# Substitutions in a nanobody designed against UPF0102 protein SAMN05216340_11712

Target, UPF0102 protein SAMN05216340_11712 from Bacillota: MKNMGLWGENKAVEFLKAKNYTILARNYHSRFGEIDIIARKQNTIIFVEVKTRKNTAFGFPAEFVDYQKQQKIMKTAQLYINDNFNAEFDYRFDIIEVFHYDDNKVKFNHLKGAFEL

Starting binder, a 125-residue nanobody: EVQLVESGGGLVQPGGSLRLSCAASRFTESLSAMYWVRQAPGKGLEWVSQISLDGGTTKYPDSVKGRFTISRDNAKNTLYLQMNSLRPEDTAVYYCAALDKDDDSGGGIFYIIYRGQGTLVTVSS

A model of the two together, with the target as the first chain:
């Protein structure tokens, strides 16, 4: 499937793997919302929202995730945690912006800890 | 900007070996990783080897572990993939890729993945 959301998610996964993250889940759904990617690095579980962009004009302003969407992601993350872990982990919420420039170049803005509880 | 050019592909019989090379226009301190991916006919991209420049760690999926070895020569700006015990399932276009940390001019942390044009490996009798 060749939609822009799937392409951007695939590129974000490639990026995370290149940075030595382990991918735990993709497109994890709950009644509250969806998390695009769930990953792990060492003792940290990271919930990732992917934003895909074709181009940027001047600068690269990070698009924030509004408060209501943050709440949906956090509720969904809590369900994932409850279902999958009994050990203590650190948790983090990240945004990855994926920019398509050309066939051989993809740019990423990785906003670590973009929102918190 | 990093340019990557792969070479060394070709036709080889099952059980044979090939060594792929990836010439980079430069190796910089900002590179975080270099890796190989492949695309078999009609298939998606498959990750086949990675070297992390932040610690020199190498990684392989089970499908190639023990048969493929990634290495680098910093003096020549070249990444290698030694492929042994080749199987017909290894037939693919092999791409070299690099993860580079870009300058922070916009208030965030930016990274770029560069990928070459690929080199064809055909494993057939």
């Amino acid at each position: 499937m060749k939609n822009m959301g799937l392409w951007g998610e695939n590129k974000a996964v490639e990026f995370l793997k290149a940075k030595n993250y382990t991918i735990l889940a993709r497109n994890y759904h709950s009644r509250f919302g969806e998390i695009d990617i769930i990953a792990r690095k060492q003792n940290t579980i990271i919930f990732v929202e992917v934003k895909t962009r074709k181009n940027t004009a001047f600068g690269f302003p990070a698009e924030f995730v509004d408060y209501q969407k943050q709440q949906k992601i956090m509720k969904t993350a809590q369900l994932y945690i409850n279902d999958n872990f009994n050990a203590e982990f650190d948790y983090r919420f990240d945004i990855i912006e994926v920019f398509h420039y050309d066939d051989n170049k993809v740019k990423f803005n990785h906003l670590k800890g973009a929102f918190e509880l | 900007e990093v340019q990557l050019v792969e070479s060394g592909g070709g036709l080889v019989q099952p059980g044979g070996s090939l060594r792929l090379s990836c010439a980079a226009s430069r190796f910089t301190e900002s590179l975080s990783a270099m890796y190989w991916v492949r695309q078999a006919p009609g298939k998606g991209l498959e990750w086949v080897s990675q070297i992390s420049l932040d610690g020199g760690t190498t990684k392989y999926p089970d499908s190639v572990k023990g048969r493929f070895t990634i290495s680098r020569d910093n003096a020549k700006n070249t990444l290698y993939l030694q492929m042994n015990s080749l199987r017909p399932e290894d037939t693919a276009v092999y791409y070299c890729a690099a993860l580079d940390k870009d300058d922070d001019s916009g208030g965030g942390i930016f990274y770029i993945i560069y990928r070459g044009q690929g080199t064809l490996v055909t494993v057939s009798s």

The target's site joins a helical face, including Glu14, Phe15, Ala18 and Lys19, to a strand running from Lys105 to Lys112. Loop residues such as Asn20, Phe58 and Phe60 border it. The binder's CDR3 loop pairs with the strand through backbone hydrogen bonds, while CDR1 and CDR2 meet the helix and its end.

Every structure, gain and loss described here is estimated by computation, and none is measured. Residues are numbered sequentially along each chain, without an antibody numbering scheme. All substitutions are in the binder, and each variant is compared with the baseline, the best design up to that point.

1. What does p.Phe110Leu do, given that this CDR3 ring rests against target Phe60, Lys107 and Asn109? It is expected to hurt badly, and the starting design remains the baseline. The model cannot place the variant reliably, so its contacts are unknown. Keeping a hydrophobic side chain here is apparently not enough to preserve the fit.

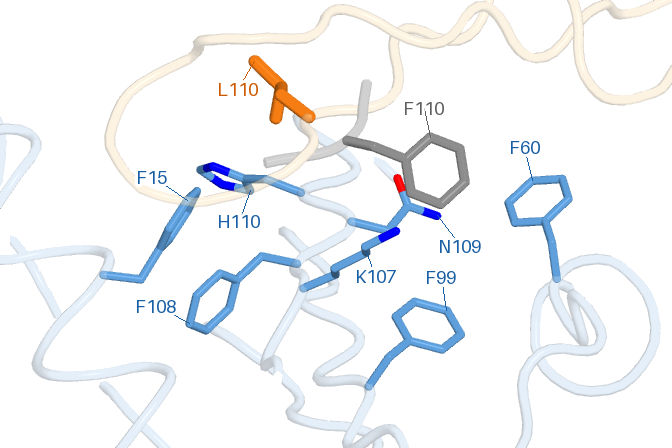
Close-up of p.Phe110Leu, with the old side chain in gray, the new one in orange and target residues, including Phe60, Lys107 and Asn109, in blue. Here and below, any dashes link polar atoms that lie close in one sampled model; the discussion ignores those that don't recur across predictions.

2. Binder Ile112 lies against target Lys105 and Lys107; how does its isomer fare in p.Ile112Leu? The modelled interface deteriorates sharply, with no dependable binding position, and Ile112 stays. Isoleucine branches at its beta carbon, which favors an extended backbone, so leucine may support the strand pairing less well.

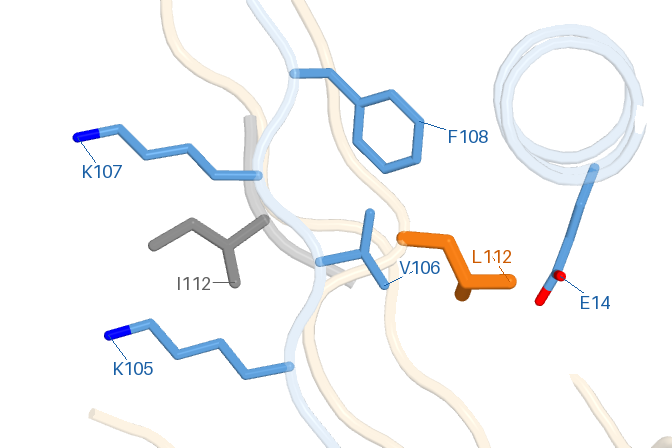
The p.Ile112Leu variant overlaid on the baseline pose, beside target Lys105, Val106 and Lys107.

3. Binder Tyr111 contacts target Phe15 and Lys19, hydrogen-bonds to that lysine and pairs its backbone with target Phe108. What follows from p.Tyr111Trp? The variant is predicted to bind far more weakly and is set aside. Its placement is uncertain, but tryptophan is larger and lacks the hydroxyl, so it may fit poorly between helix and strand.

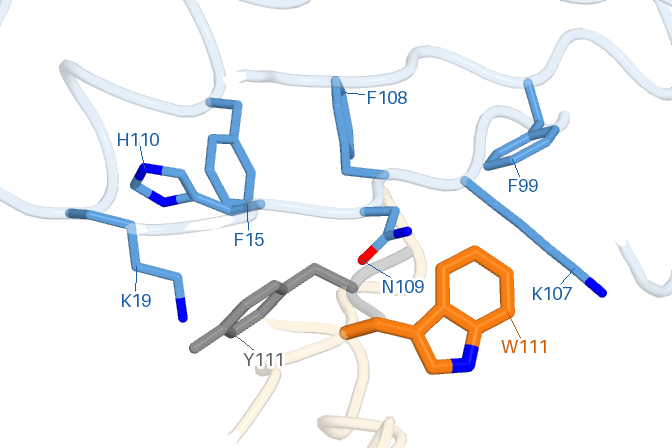
The p.Tyr111Trp substitution near target Phe15, Lys19 and Phe108.

4. How do p.Lys59Leu, p.Phe110Leu and p.Ile113Leu fare together? In CDR2, Lys59 hydrogen-bonds to target Asn20. Binder Phe110 touches target Phe60, Lys107 and Asn109, while Ile113 touches target Glu14, Phe15 and Phe108 and pairs with the Val106 backbone. The combination is computed to be highly unfavorable and is dropped. No reliable complex emerges, and since p.Phe110Leu is damaging alone, the cost of the other two remains unknown.

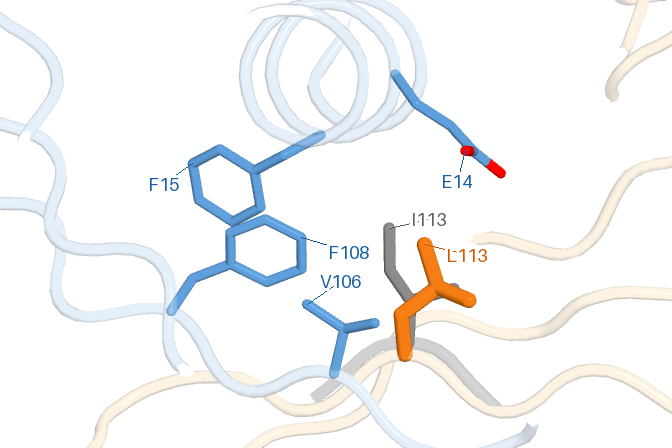
The p.Ile113Leu substitution among target Glu14, Phe15, Val106 and Phe108.

5. What happens with p.Ile112Ala, p.Ile113Val and p.Tyr114Trp? Binder Ile112 and Tyr114 both touch target Lys105, and Ile113 between them faces target Phe15 and Phe108. By the model, this variant is much less likely to bind, so the baseline holds. There are no trustworthy contacts to inspect, though trimming two neighboring isoleucines plausibly removes packing that a larger ring cannot replace.

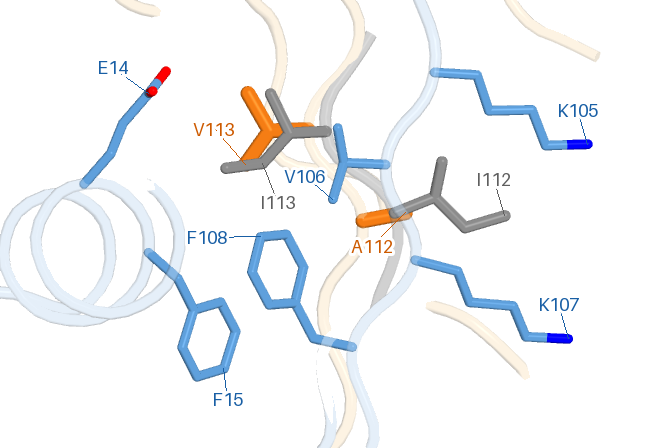
The p.Ile112Ala and p.Ile113Val substitutions overlaid on the baseline pose, near target Phe15, Lys105, Lys107 and Phe108.

6. Binder Lys59 bonds to target Asn20, Tyr111 meets target Phe15 and Lys19, and Ile112 meets target Lys105 and Lys107. What is the effect of p.Lys59Thr, p.Tyr111Glu and p.Ile112Tyr? They are expected to hurt greatly and are not kept. The binding geometry is unresolved. Glutamate could attract target Lys19, but that may not repay the loss of a ring at 111 and beta branching at 112.

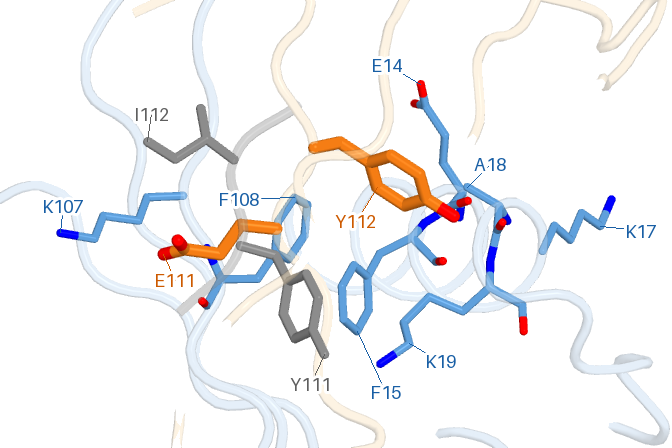
The p.Tyr111Glu and p.Ile112Tyr substitutions superimposed on the baseline pose, near target Phe15, Lys19 and Lys107.

7. What of p.Tyr111Trp, p.Ile113Val and p.Tyr114His, where the first two positions share target Phe15 and the third touches target Lys105? The modelled interface deteriorates severely, and the baseline is unchanged. No convincing arrangement is found. Tryptophan at 111 could account for the loss, as in variant 3, so little can be concluded about its companions.

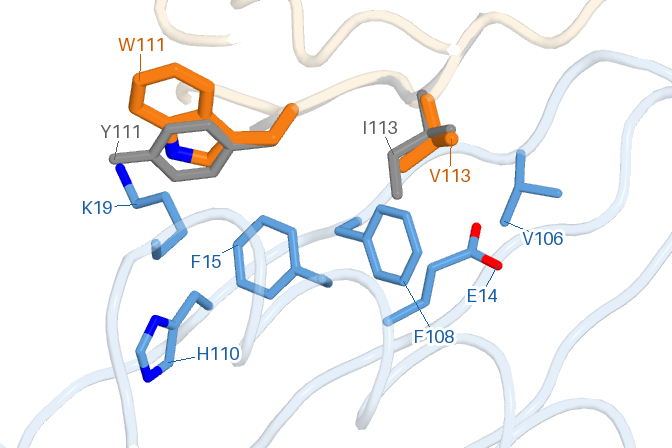
The p.Tyr111Trp and p.Ile113Val substitutions with target Glu14, Phe15, Lys19 and Phe108.

8. Binder Ile109 hydrogen-bonds through its backbone to target Asn109 and His110. Does p.Ile109Phe help or hurt? It is expected to hurt a great deal and is discarded. Phenylalanine offers the same backbone groups, yet the variant has no settled position, suggesting that a bulky hydrophobic ring suits these polar surroundings poorly.

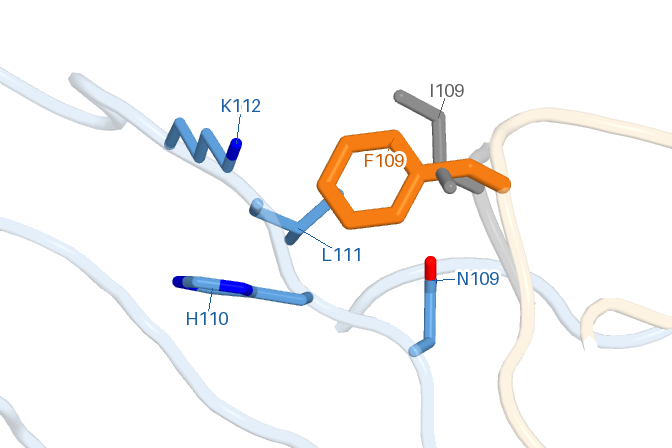
The p.Ile109Phe variant overlaid on the baseline pose, beside target Asn109, His110 and Lys112.

9. Binder Leu99 covers target Phe15, Ala18 and Lys19, and binder Tyr111 and Ile113 also converge on that Phe15. How does this cluster respond to p.Leu99Phe, p.Tyr111Phe and p.Ile113Leu? The variant is predicted to bind much more weakly and is not retained. Without a credible complex, no single substitution can be blamed, but the patch may need particular shapes, or the tyrosine hydroxyl, as well as hydrophobicity.

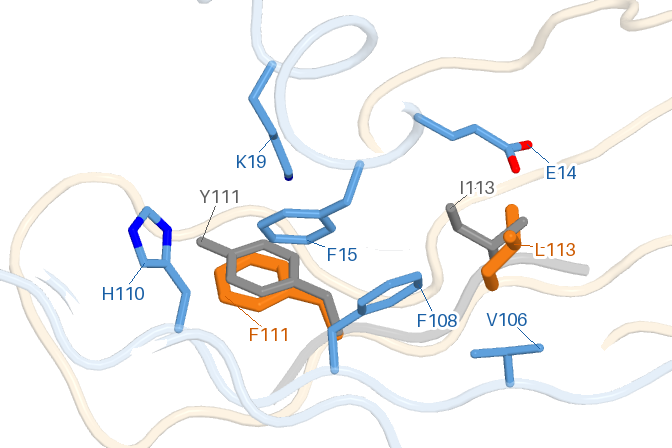
The p.Tyr111Phe and p.Ile113Leu substitutions around target Phe15, Lys19 and Phe108.

10. What does p.Ile109Val do at the position whose backbone bonds to target Asn109 and His110? It is computed to be unfavorable, though less so than phenylalanine, and isoleucine stays. The placement is again unreliable, so contacts do not explain why losing one carbon matters.

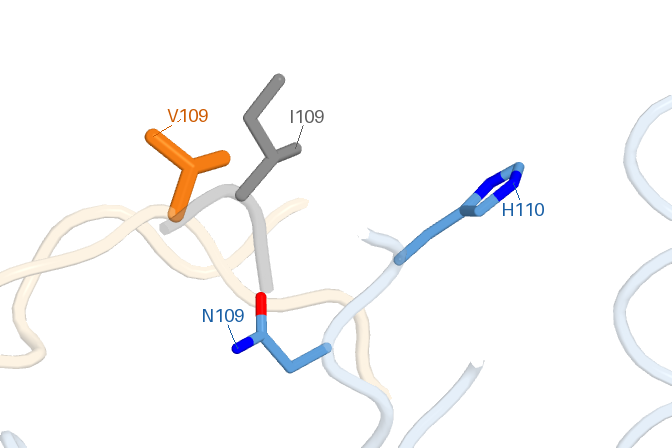
The p.Ile109Val substitution beside target Asn109 and His110.

11. Binder Gln50 in CDR2 touches target Ala18 and hydrogen-bonds to Asn20 and the backbones of Lys17 and Ala18. How does p.Gln50Glu fare? The model makes binding far less likely, and Gln50 is kept. The new contacts cannot be read, but the end of a helix exposes carbonyl oxygens. Glutamine can donate hydrogen bonds to them, whereas charged glutamate cannot and is probably repelled.

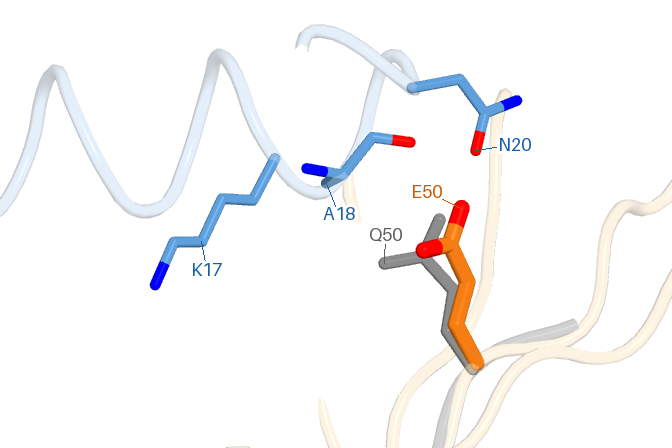
The p.Gln50Glu variant superimposed on the baseline pose, with target Lys17, Ala18 and Asn20.

12. Nearby, binder Ser52 hydrogen-bonds to target Asn20. What comes of p.Ser52Asn? The variant is predicted to bind more tightly and becomes the baseline. Asn52 bonds to the same partner, so the contacts alone do not explain the gain. Its longer amide side chain may reach target Asn20 with better geometry.

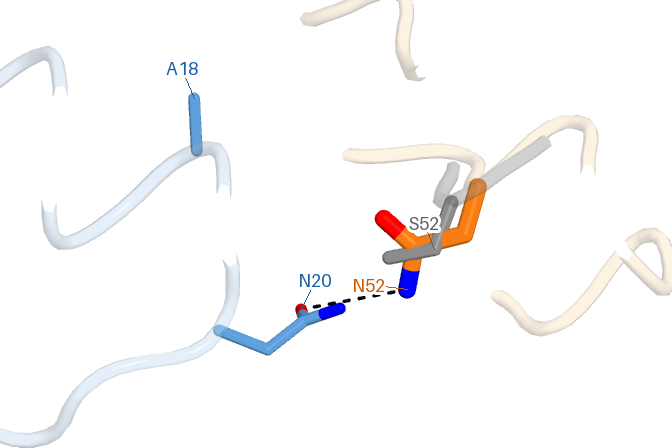
The p.Ser52Asn substitution next to target Ala18 and Asn20.

13. In this baseline, binder Ile109 only grazes target Phe108, Asn109 and His110. What does p.Ile109Asn change? The modelled interface improves greatly, and the substitution is carried forward with Asn52. The new asparagine lies against target His110, and their backbones share a hydrogen bond. Together with the phenylalanine and valine results, this suggests that the position prefers a polar side chain.

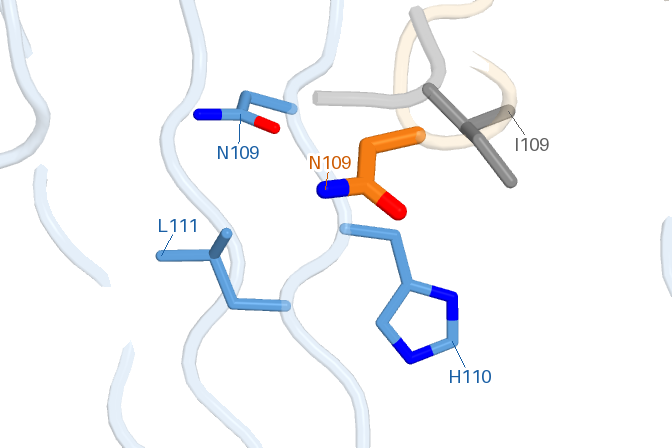
The p.Ile109Asn substitution alongside target Asn109, His110 and Leu111.

14. How do p.Tyr35Thr, p.Leu99Pro and p.Phe110Asp fare? In CDR1, Tyr35 bonds to target Glu14 and touches Ala18. Binder Leu99 covers target Phe15, Ala18 and Lys19, and binder Phe110 now meets target Phe58 and Asn109. The set is computed to be strongly unfavorable and is dropped, with no well-defined complex. Threonine probably cannot reach Glu14, and proline may distort the base of CDR3, but the three effects cannot be separated.

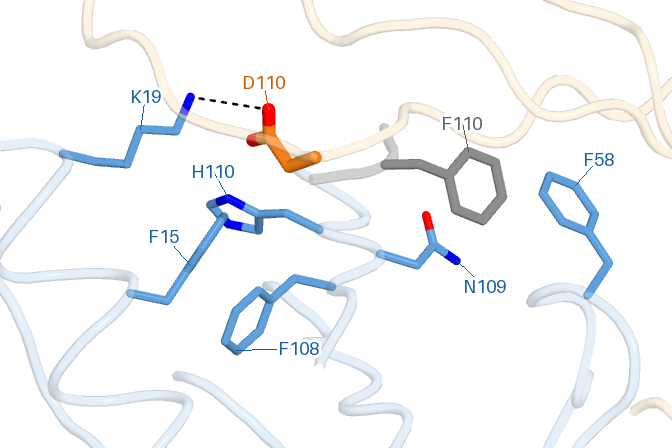
The p.Phe110Asp substitution near target Phe58, Phe108 and Asn109.

15. With binder Asn52 hydrogen-bonded to target Asn20, what does p.Asn52Lys do? It is expected to hurt severely, so Asn52 remains. The model finds no firm placement. Serine and asparagine are both short and neutral, whereas lysine may overshoot Asn20 or bring unwelcome positive charge near binder Lys59.

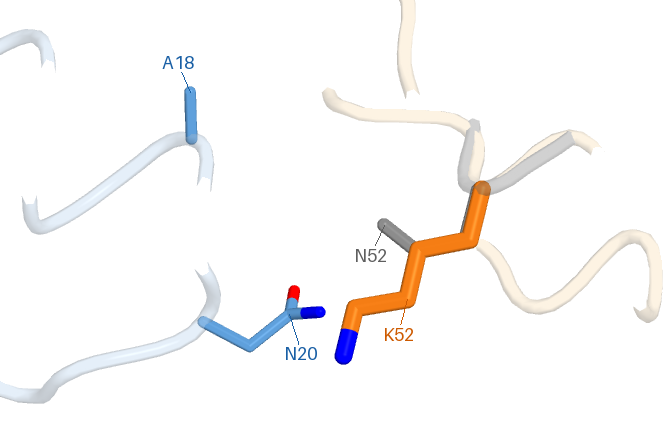
The p.Asn52Lys variant overlaid on the baseline pose, near target Ala18 and Asn20.

16. Binder Ser105 touches target Phe58, binder Asn109 pairs with target His110, and binder Tyr114 just brushes target Asn104 and Lys105. What results from p.Ser105Arg, p.Asn109Val and p.Tyr114Asp? The variant is predicted to bind far more weakly, and the baseline stands. Its contacts are uncertain. Valine at 109 is a likely contributor, given variants 10 and 13, and arginine may be ill suited to a site so rich in lysines.

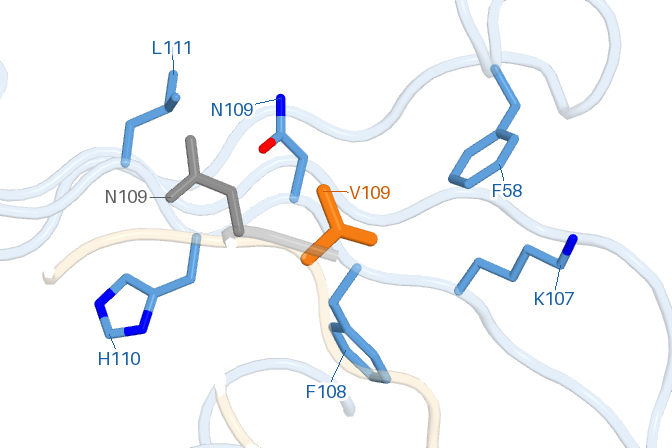
The p.Asn109Val substitution superimposed on the baseline pose, with target Phe58, Asn109 and His110.

17. Binder Asn109 pairs with target His110, Phe110 touches target Phe58 and Asn109, and Ile112 lies against target Lys105 and Lys107. What do p.Asn109Glu, p.Phe110Ser and p.Ile112Thr do together? The modelled interface improves, and all three enter the baseline. Glu109 keeps the backbone bond and forms salt bridges with target Lys19 and Lys112. Ser110 still touches target Phe58 and now hydrogen-bonds to target Asn109. Thr112, beta-branched like isoleucine, retains both lysine contacts and adds a hydrogen bond to target Lys107. Elsewhere, the backbones of binder Ser105 and Gly106 gain bonds to target Asn109, and Gly106 also pairs with target Ala62. In exchange, binder Ser105 leaves target Phe58, and binder Arg115 and Gly116 each lose a backbone bond to target Asn104. Better charge and polar complementarity probably explains the gain, though no substitution can be credited alone.

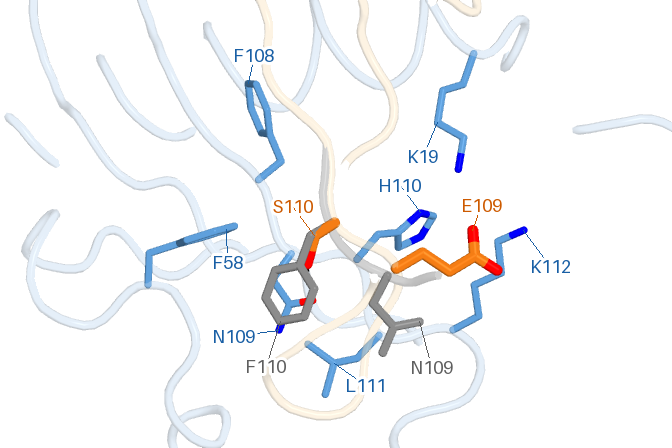
The p.Asn109Glu and p.Phe110Ser substitutions among target Lys19, Phe58, Asn109, His110 and Lys112.

Variant 17 is the best design overall and is predicted to bind much more tightly than the start. It differs from the start by p.Ser52Asn, p.Ile109Glu, p.Phe110Ser and p.Ile112Thr, and its interface is modelled with confidence.

Final binder: EVQLVESGGGLVQPGGSLRLSCAASRFTESLSAMYWVRQAPGKGLEWVSQINLDGGTTKYPDSVKGRFTISRDNAKNTLYLQMNSLRPEDTAVYYCAALDKDDDSGGGESYTIYRGQGTLVTVSS

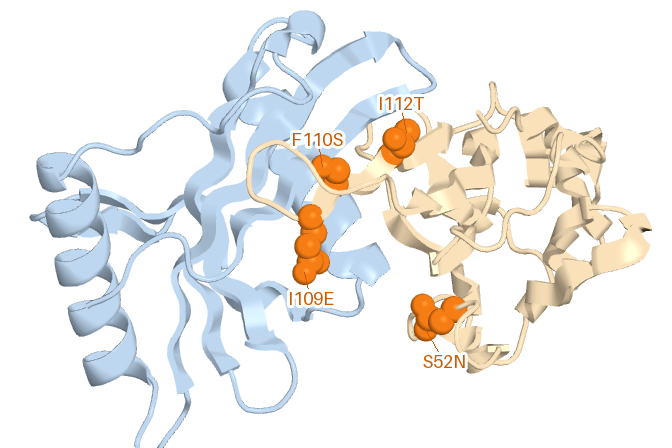
The whole final complex, with the target in pale blue, the binder in pale orange and side chains that differ from the start as orange spheres.

The predictions favor a binder whose CDR3 runs along the target strand, with binder positions 109, 111, 113 and 115 making backbone bonds to target His110, Phe108, Val106 and Asn104. Binder Leu99, Tyr111 and Ile113 form a hydrophobic cluster around target Phe15, and binder Tyr35 holds target Glu14. Every variant altering these four fares much worse, although only Tyr111 is changed alone. At the end of the target helix, neutral hydrogen-bonding side chains are favored: glutamine at binder position 50 and asparagine at 52.

Along the target strand, the predictions favor a polar or acidic residue at binder position 109 and a beta-branched one at 112. Serine at 110 is supported only in combination with Glu109 and Thr112. Acidic groups appear useful where they reach lysines, as binder Glu109 does with target Lys19 and Lys112, and binder Asp102 with target Lys107. The binder residues that the predictions argue against are glutamate at 50, lysine at 52, phenylalanine or valine at 109, leucine at 110 or 112, and tryptophan at 111.